# Changes to a minibinder against glutamyl-tRNA amidotransferase

The target is a bacterial glutamyl-tRNA amidotransferase.

Target sequence: MELLEKIQKDYIQSMKEKDEIKASVLNMLRSQIKYKEIELKNVKNELEESDLIEIIRKEIKKREEAIEMYKQVGRQDLLSKEEKELEILKSYLPKLPSEEEIKAEIEKIIHETGAKDKKDFGKVMKFAMEKFKGIVDGAKIKEIVESILK

Starting binder sequence: SRREIQRRLFRILVQHLKRHAQELDIYVEDGGDAREARRRLRRLRREARRLRAQGSTDPAAQAELIQAIDLLIDIQARLQ

The predicted pose of the binder on its target:
């Protein structure tokens, strides 16, 4: 799995370079991955790239919420580090597709499934949600599908 | 309201504590420097005591705080 190998490689490199913030963020990801592996082992599943992406997105969301709160209550002492960690985390996400690219993929799904109108909404949503699992928010997918299926 | 802000802030700080306790857990498991680990542990335990003394009526945040404290206790036992 290339993403996991990149995280582990970059952690070792950040330790060599004495980049303390990056090393801390990557060690945090390593800890979350370990806890996820334990969870998956209990139900006899293996770690997949989508699990790593979900972990990274959750960590991003937590930091965004913390940044908002720290600004609101004036905790500037905590803000700078959270912002730096957020940018590092974002650098490990795959490139997000543009709205145009999302729409094009949904139009392909519609064409391939033979979908024609609102009665086919559930079918199109099922394939679109699977295609964009962990990449695009479900509400965004719904919005685009609704805009195409009339 | 001020009560909702305090409750939300408490939850975020508990999540921050738990996140760093988990990071320290892995650092120690990977054979990290014991003196550095004890320094981090002392800092995290101080924060845990502060949050416990502050308290919260949010059961989920309290459960997460207890989980973080239990993890810190386990880490301390492994560093002795």
């Amino acid at each position: 799995m290339e993403l996991l190998e990149k995280i582990q490689k970059d952690y070792i490199q950040s330790m060599k370079e004495k980049d303390e913030i990056k090393a801390s963020v990557l060690n945090m990801l390593r800890s979350q991955i370990k806890y996820k592996e334990i969870e998956l082992k209990n139900v006899k599943n293996e770690l997949e790239e989508s699990d790593l992406i979900e972990i990274i997105r959750k960590e991003i969301k937590k930091r965004e919420e913390a940044i908002e709160m720290y600004k609101q209550v004036g905790r500037q002492d905590l803000l700078s580090k959270e912002e730096k960690e957020l940018e590092i985390l974002k650098s490990y996400l795959p490139k997000l597709p543009s709205e145009e690219e999302i729409k094009a993929e949904i139009e392909k799904i519609i064409h391939e499934t033979g979908a024609k109108d609102k009665k086919d909404f559930g079918k199109v949503m099922k394939f679109a949600m699977e295609k964009f699992k962990g990449i695009v928010d479900g509400a965004k997918i719904k919005e685009i599908v609704e805009s195409i299926l009339k | 309201s001020r009560r909702e802000i305090q409750r939300r802030l408490f939850r975020i700080l508990v999540q921050h504590l738990k996140r760093h306790a988990q990071e320290l857990d892995i650092y120690v498991e990977d054979g990290g420097d014991a003196r550095e680990a004890r320094r981090r542990l002392r800092r995290l335990r101080r924060e845990a005591r502060r949050l416990r003394a502050q308290g919260s009526t949010d059961p989920a945040a309290q459960a997460e705080l207890i989980q973080a404290i239990d993890l810190l206790i386990d880490i301390q036992a492994r560093l002795q």

All structures and binding outcomes here are computed predictions, with no experimental measurements behind them.

## Design 1: I12E

Binder I12, on helix 1, rests against target A66, M69 and Y70. With I12E in place, the target is predicted to be engaged worse than by the running best, here the starting binder. E12 keeps only the M69 contact and lies near target E65. Lost hydrophobic packing and repulsion between the acids are the likely costs, and I12 stays.

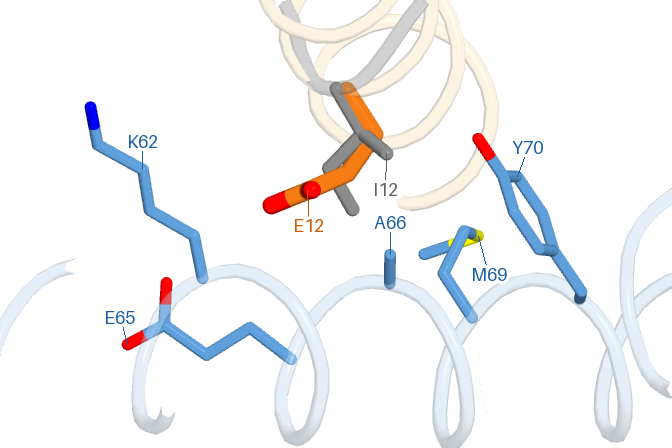
I12E beside target E65, A66, M69 and Y70, with the old side chain gray, the new one orange and target residues blue. Each close-up shows one of several predicted models, with close polar atoms joined by dashes; some don't hold up in repeat predictions, and the text doesn't count them.

## Design 2: I5R

Binder I5, early in helix 1, only grazes target M69, Q72 and V73. The I5R variant is expected to show binding on par with the running best. R5 lies against M69 and V73, so its aliphatic stem can probably stand in for isoleucine. The change is not kept.

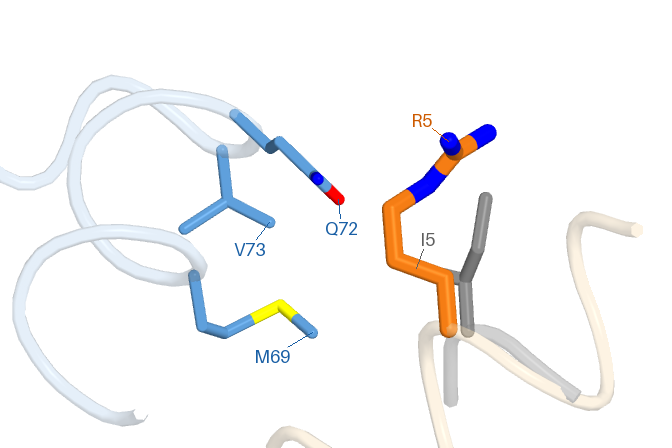
I5R with target M69, Q72 and V73.

## Design 3: H16R

Binder H16, midway along helix 1, makes faint contact with target Y70 and E82. When H16R is modeled, the complex with the target is stabilized. R16 just brushes target Y70 and L78, so the contacts do not explain the gain, though a positive charge near the acidic E82 may help. H16R joins the running best.

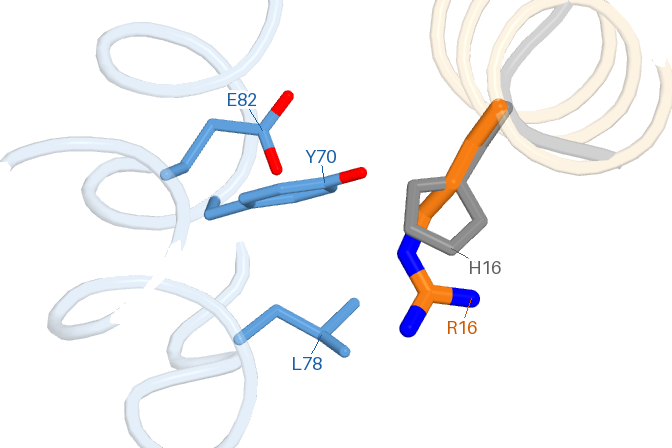
H16R with target Y70, L78 and E82.

## Design 4: L9T

Binder L9, on helix 1, nestles against target M69, Y70 and V73. In terms of predicted binding, L9T is a large step backward from the running best. The variant cannot be placed on the target with confidence, so its contacts are unknown. Threonine is shorter, more polar and less suited to a helix than leucine, and probably fails to anchor the binder on this hydrophobic patch. L9 stays.

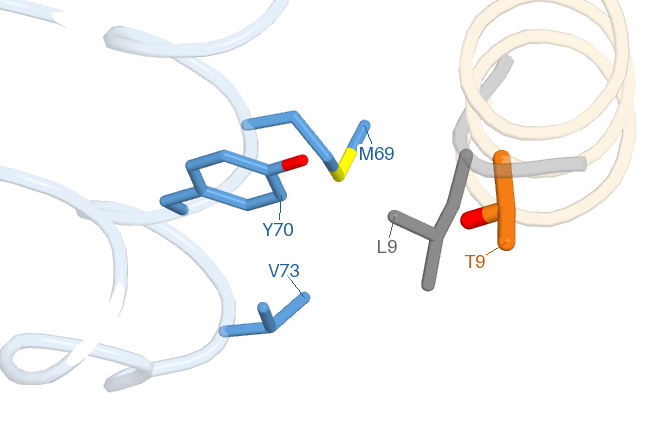
L9T with target M69, Y70 and V73.

## Design 5: I26E

Binder I26, late in helix 1, sits against target N27, S31 and K34. If I26E is applied to the binder, binding is expected to go down. E26 retains only N27. Binder Q22 also loses its contacts with target Q32 and Y35, and binder E23 its backbone hydrogen bond to N27, although binder R19 gains a salt bridge to target E85. A nonpolar side chain seems to help seat this end of the helix, and I26E is dropped.

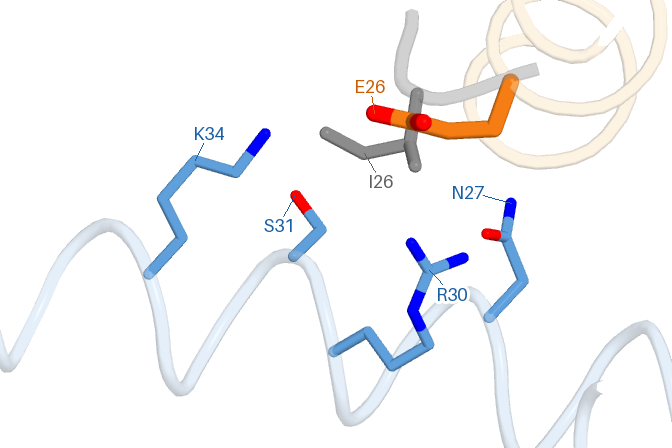
I26E with target N27, R30, S31 and K34.

## Design 6: H20Y

Binder H20, on helix 1, has only a glancing contact with target K81. Here H20Y raises predicted binding. Y20 forms a hydrogen bond to target E85, and binder E23 now also meets target M28. The longer reach of tyrosine probably brings its hydroxyl to a carboxylate that histidine does not engage. H20Y is carried forward with H16R.

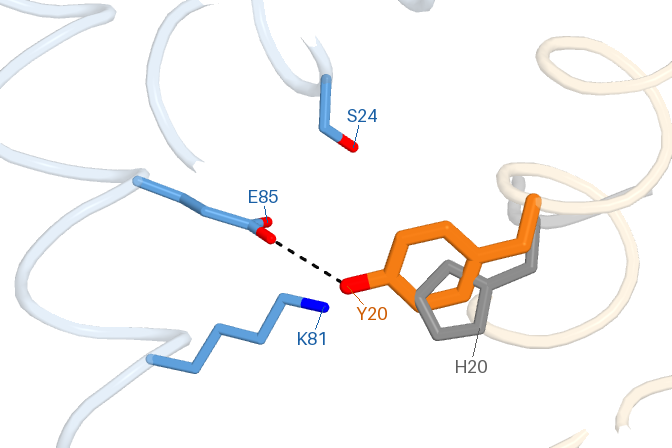
H20Y with target S24, K81 and E85.

## Design 7: I26L

In the running best, binder I26 leans on target S31 and K34. With I26L in place, the target is predicted to be engaged better than by the running best. L26 lies against target N27, R30 and S31, while binder D25 gives up its hydrogen bond to target Y35. Leucine keeps the nonpolar character that glutamate removes, and branches farther from the backbone than isoleucine, which may suit both this surface and the helix. The running best becomes H16R/H20Y/I26L.

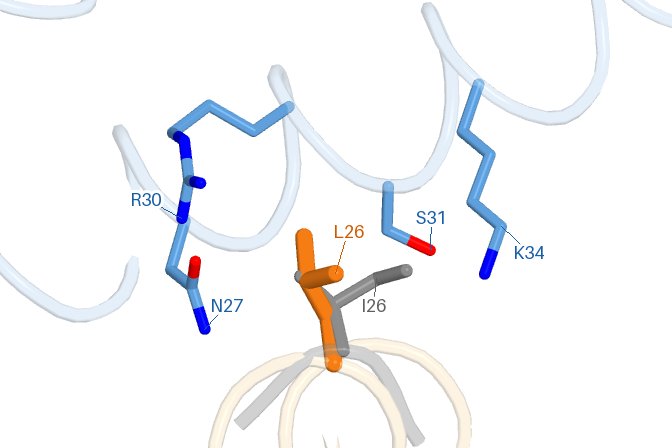
I26L with target N27, R30, S31 and K34.

## Design 8: R16S

Binder R16 now forms a salt bridge with target E82. The R16S variant is predicted to show much weaker binding than the running best. S16 scarcely reaches E82, and the bridge is gone. Serine offers neither length nor charge, and the result suggests that at least one of these matters here. R16 stays.

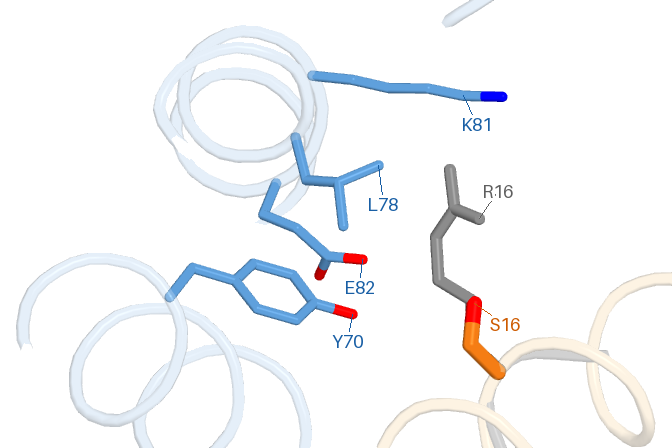
R16S with target Y70, L78, K81 and E82.

## Design 9: D30E

Binder D30, at the end of helix 1, makes a salt bridge with target R30. When D30E is modeled, the stability of the complex is about the same. E30 forms the same bridge, so the flexible arginine apparently accommodates an acid of either length. The change is not adopted.

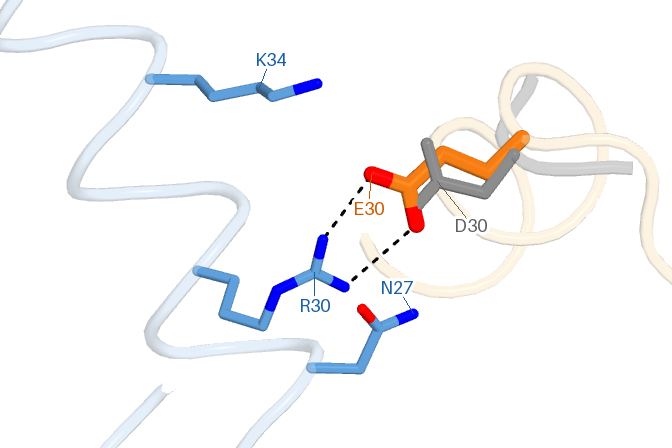
D30E with target N27, R30 and K34.

## Design 10: E36R

Binder E36, on helix 2, has no lasting contact with the target. In terms of predicted binding, E36R is neither a gain nor a loss relative to the running best. R36 finds no partner on the target either, so the charge reversal is probably too remote to matter. E36 stays.

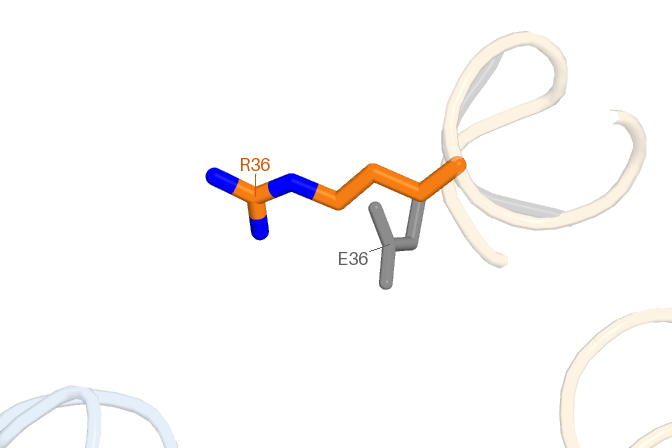
E36R, with no target residue close enough to be drawn.

## Design 11: Q22L

Binder Q22, on helix 1, hydrogen bonds to target Q32 and rests on target Y35. If Q22L is applied to the binder, binding is expected to go down. L22 still meets Y35, but its side chain cannot form a hydrogen bond. The amide likely supplies a polar match to Q32 that packing alone does not replace, and Q22 is retained.

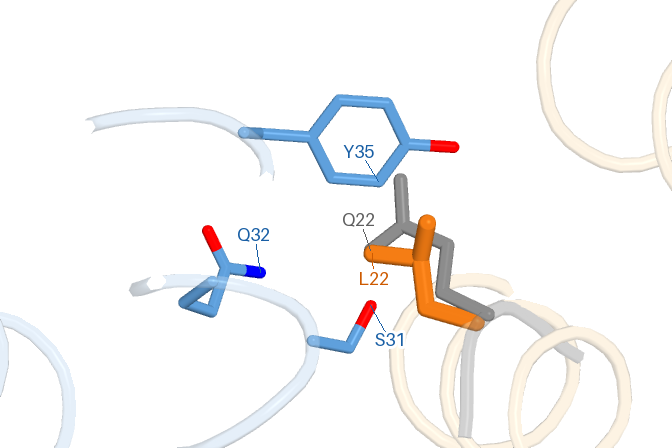
Q22L with target S31, Q32 and Y35.

## Design 12: E23K

Binder E23, on helix 1, fits against target S24, N27 and M28, and its hydrogen bonding to N27 includes a backbone interaction. Here E23K sharply lowers predicted binding. K23 still touches N27 and M28, but hydrogen bonds to S24 instead of N27, and binder Y20 loses its bond to target E85.

A salt bridge from binder R8 to target E68 and a hydrogen bond from binder D25 to target Y35 do not compensate. Replacing a negative hydrogen bond acceptor with a positive donor probably upsets the local polar network. E23 stays.

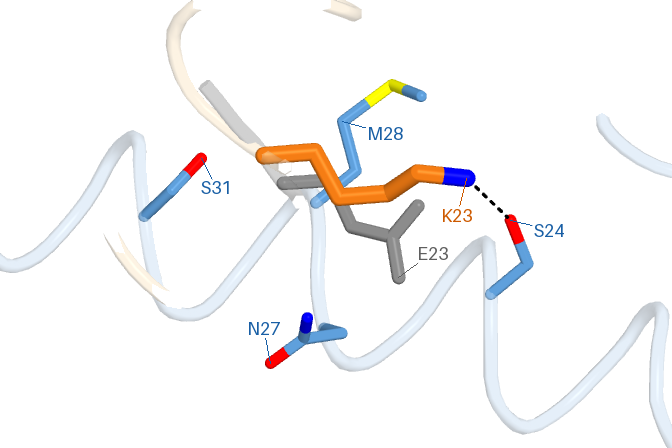
E23K with target S24, N27, M28 and S31.

## Design 13: I66Q

Binder I66 sits on helix 3 and makes no consistent contact with the target. With I66Q in place, the target is predicted to be engaged about as well as by the running best. Q66 likewise stays off the interface, which probably explains why the added polarity has little effect. The change is left out.

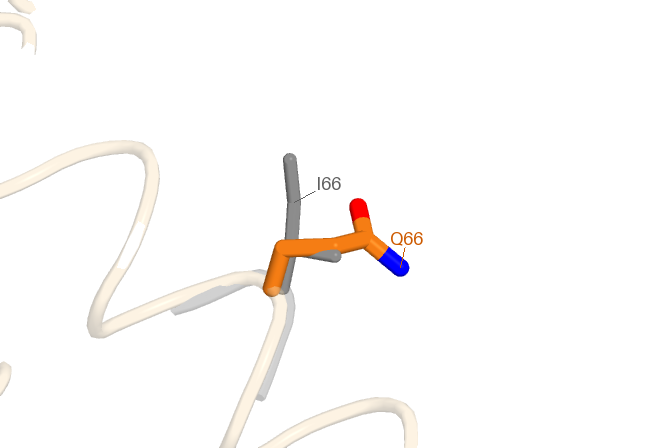
I66Q, with no target residue near enough to show.

## Design 14: R8I

In the running best, binder R8, on helix 1, lies against target M69. The R8I variant is expected to show binding on par with the running best. I8 preserves the contact, suggesting that M69 needs only a hydrocarbon surface, which either residue can supply. R8 remains.

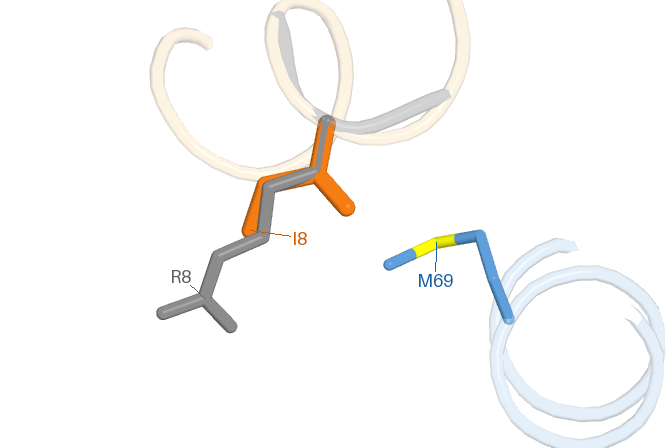
R8I with target M69.

## Design 15: R16A

This change replaces binder R16, the salt bridge partner of target E82, with alanine. When R16A is modeled, the complex is strongly destabilized. A16 has no persistent contact with the target. Alanine favors helices, yet suffers a large loss just as serine does, which points to the missing long, charged side chain as the likely cause for both. R16 is retained.

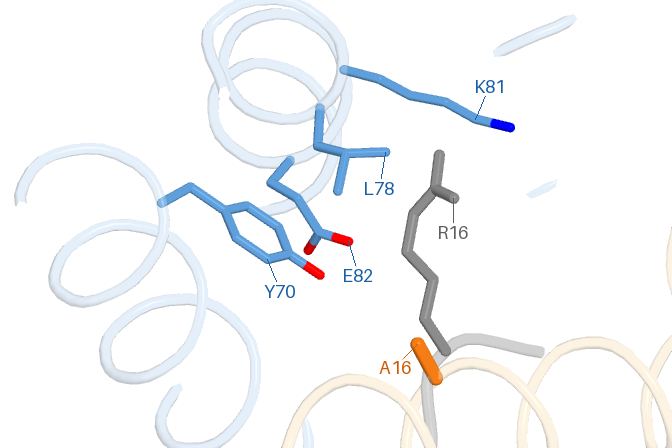
R16A with target Y70, L78, K81 and E82.

## Design 16: D30W

Binder D30 pairs its negative charge with target R30. In terms of predicted binding, D30W is a major step backward from the running best. W30 lies against the arginine but cannot form the salt bridge. Since glutamate is tolerated, the lost charge is the probable cause, though the bulk of the ring may contribute. The change is dropped.

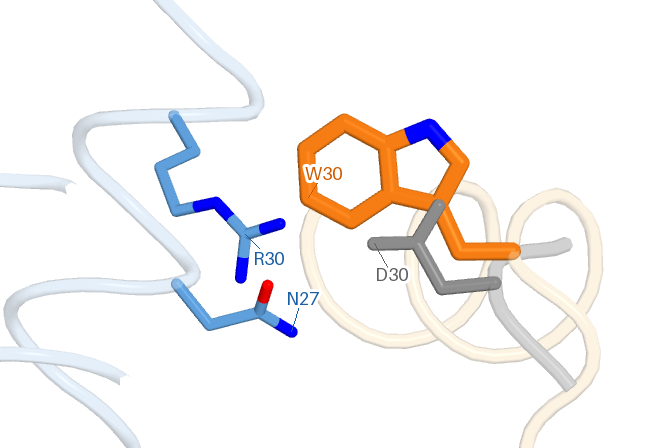
D30W with target N27 and R30.

## The overall best: H16R/H20Y/I26L

The best design carries H16R/H20Y/I26L. It is predicted to bind far better than the starting binder, and its interface is modeled with confidence.

Final binder sequence: SRREIQRRLFRILVQRLKRYAQELDLYVEDGGDAREARRRLRRLRREARRLRAQGSTDPAAQAELIQAIDLLIDIQARLQ

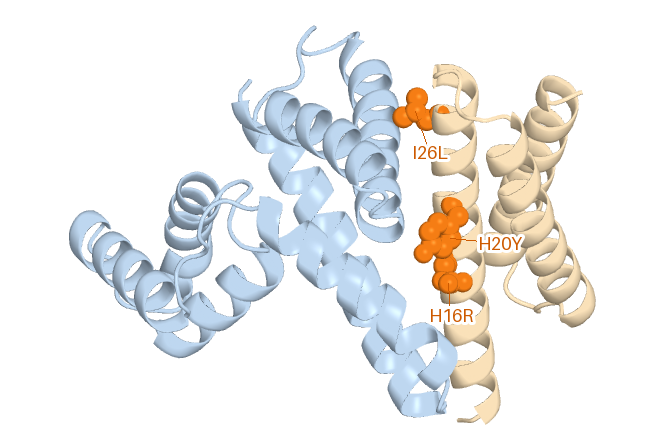
The whole final complex, with the target pale blue, the binder pale orange and the side chains of H16R/H20Y/I26L as orange spheres.

## What this target wants from a binder

The predictions favor an interface carried by binder helix 1. Near its start, they favor sizeable hydrophobic side chains, L9 and I12, on the patch around target M69 and Y70. In the middle, they favor a long cation, binder R16, opposite target E82, and a far-reaching hydrogen bond donor, binder Y20, opposite target E85.

Farther along, the preferred binder residues are an amide at 22 for target Q32, glutamate at 23 for target N27, leucine at 26 against target N27, R30 and S31, and either acid at 30 for target R30. Binder R19 also bridges to target E82 and E85, and binder E29 to target K34, but no change tests their importance.

The predictions argue against threonine at binder position 9, an acid at 12 or 26, a small residue at 16, leucine at 22, a reversed charge at 23 and tryptophan at 30. Binder positions 5, 8, 36 and 66 tolerate the change tried at each, with no predicted gain.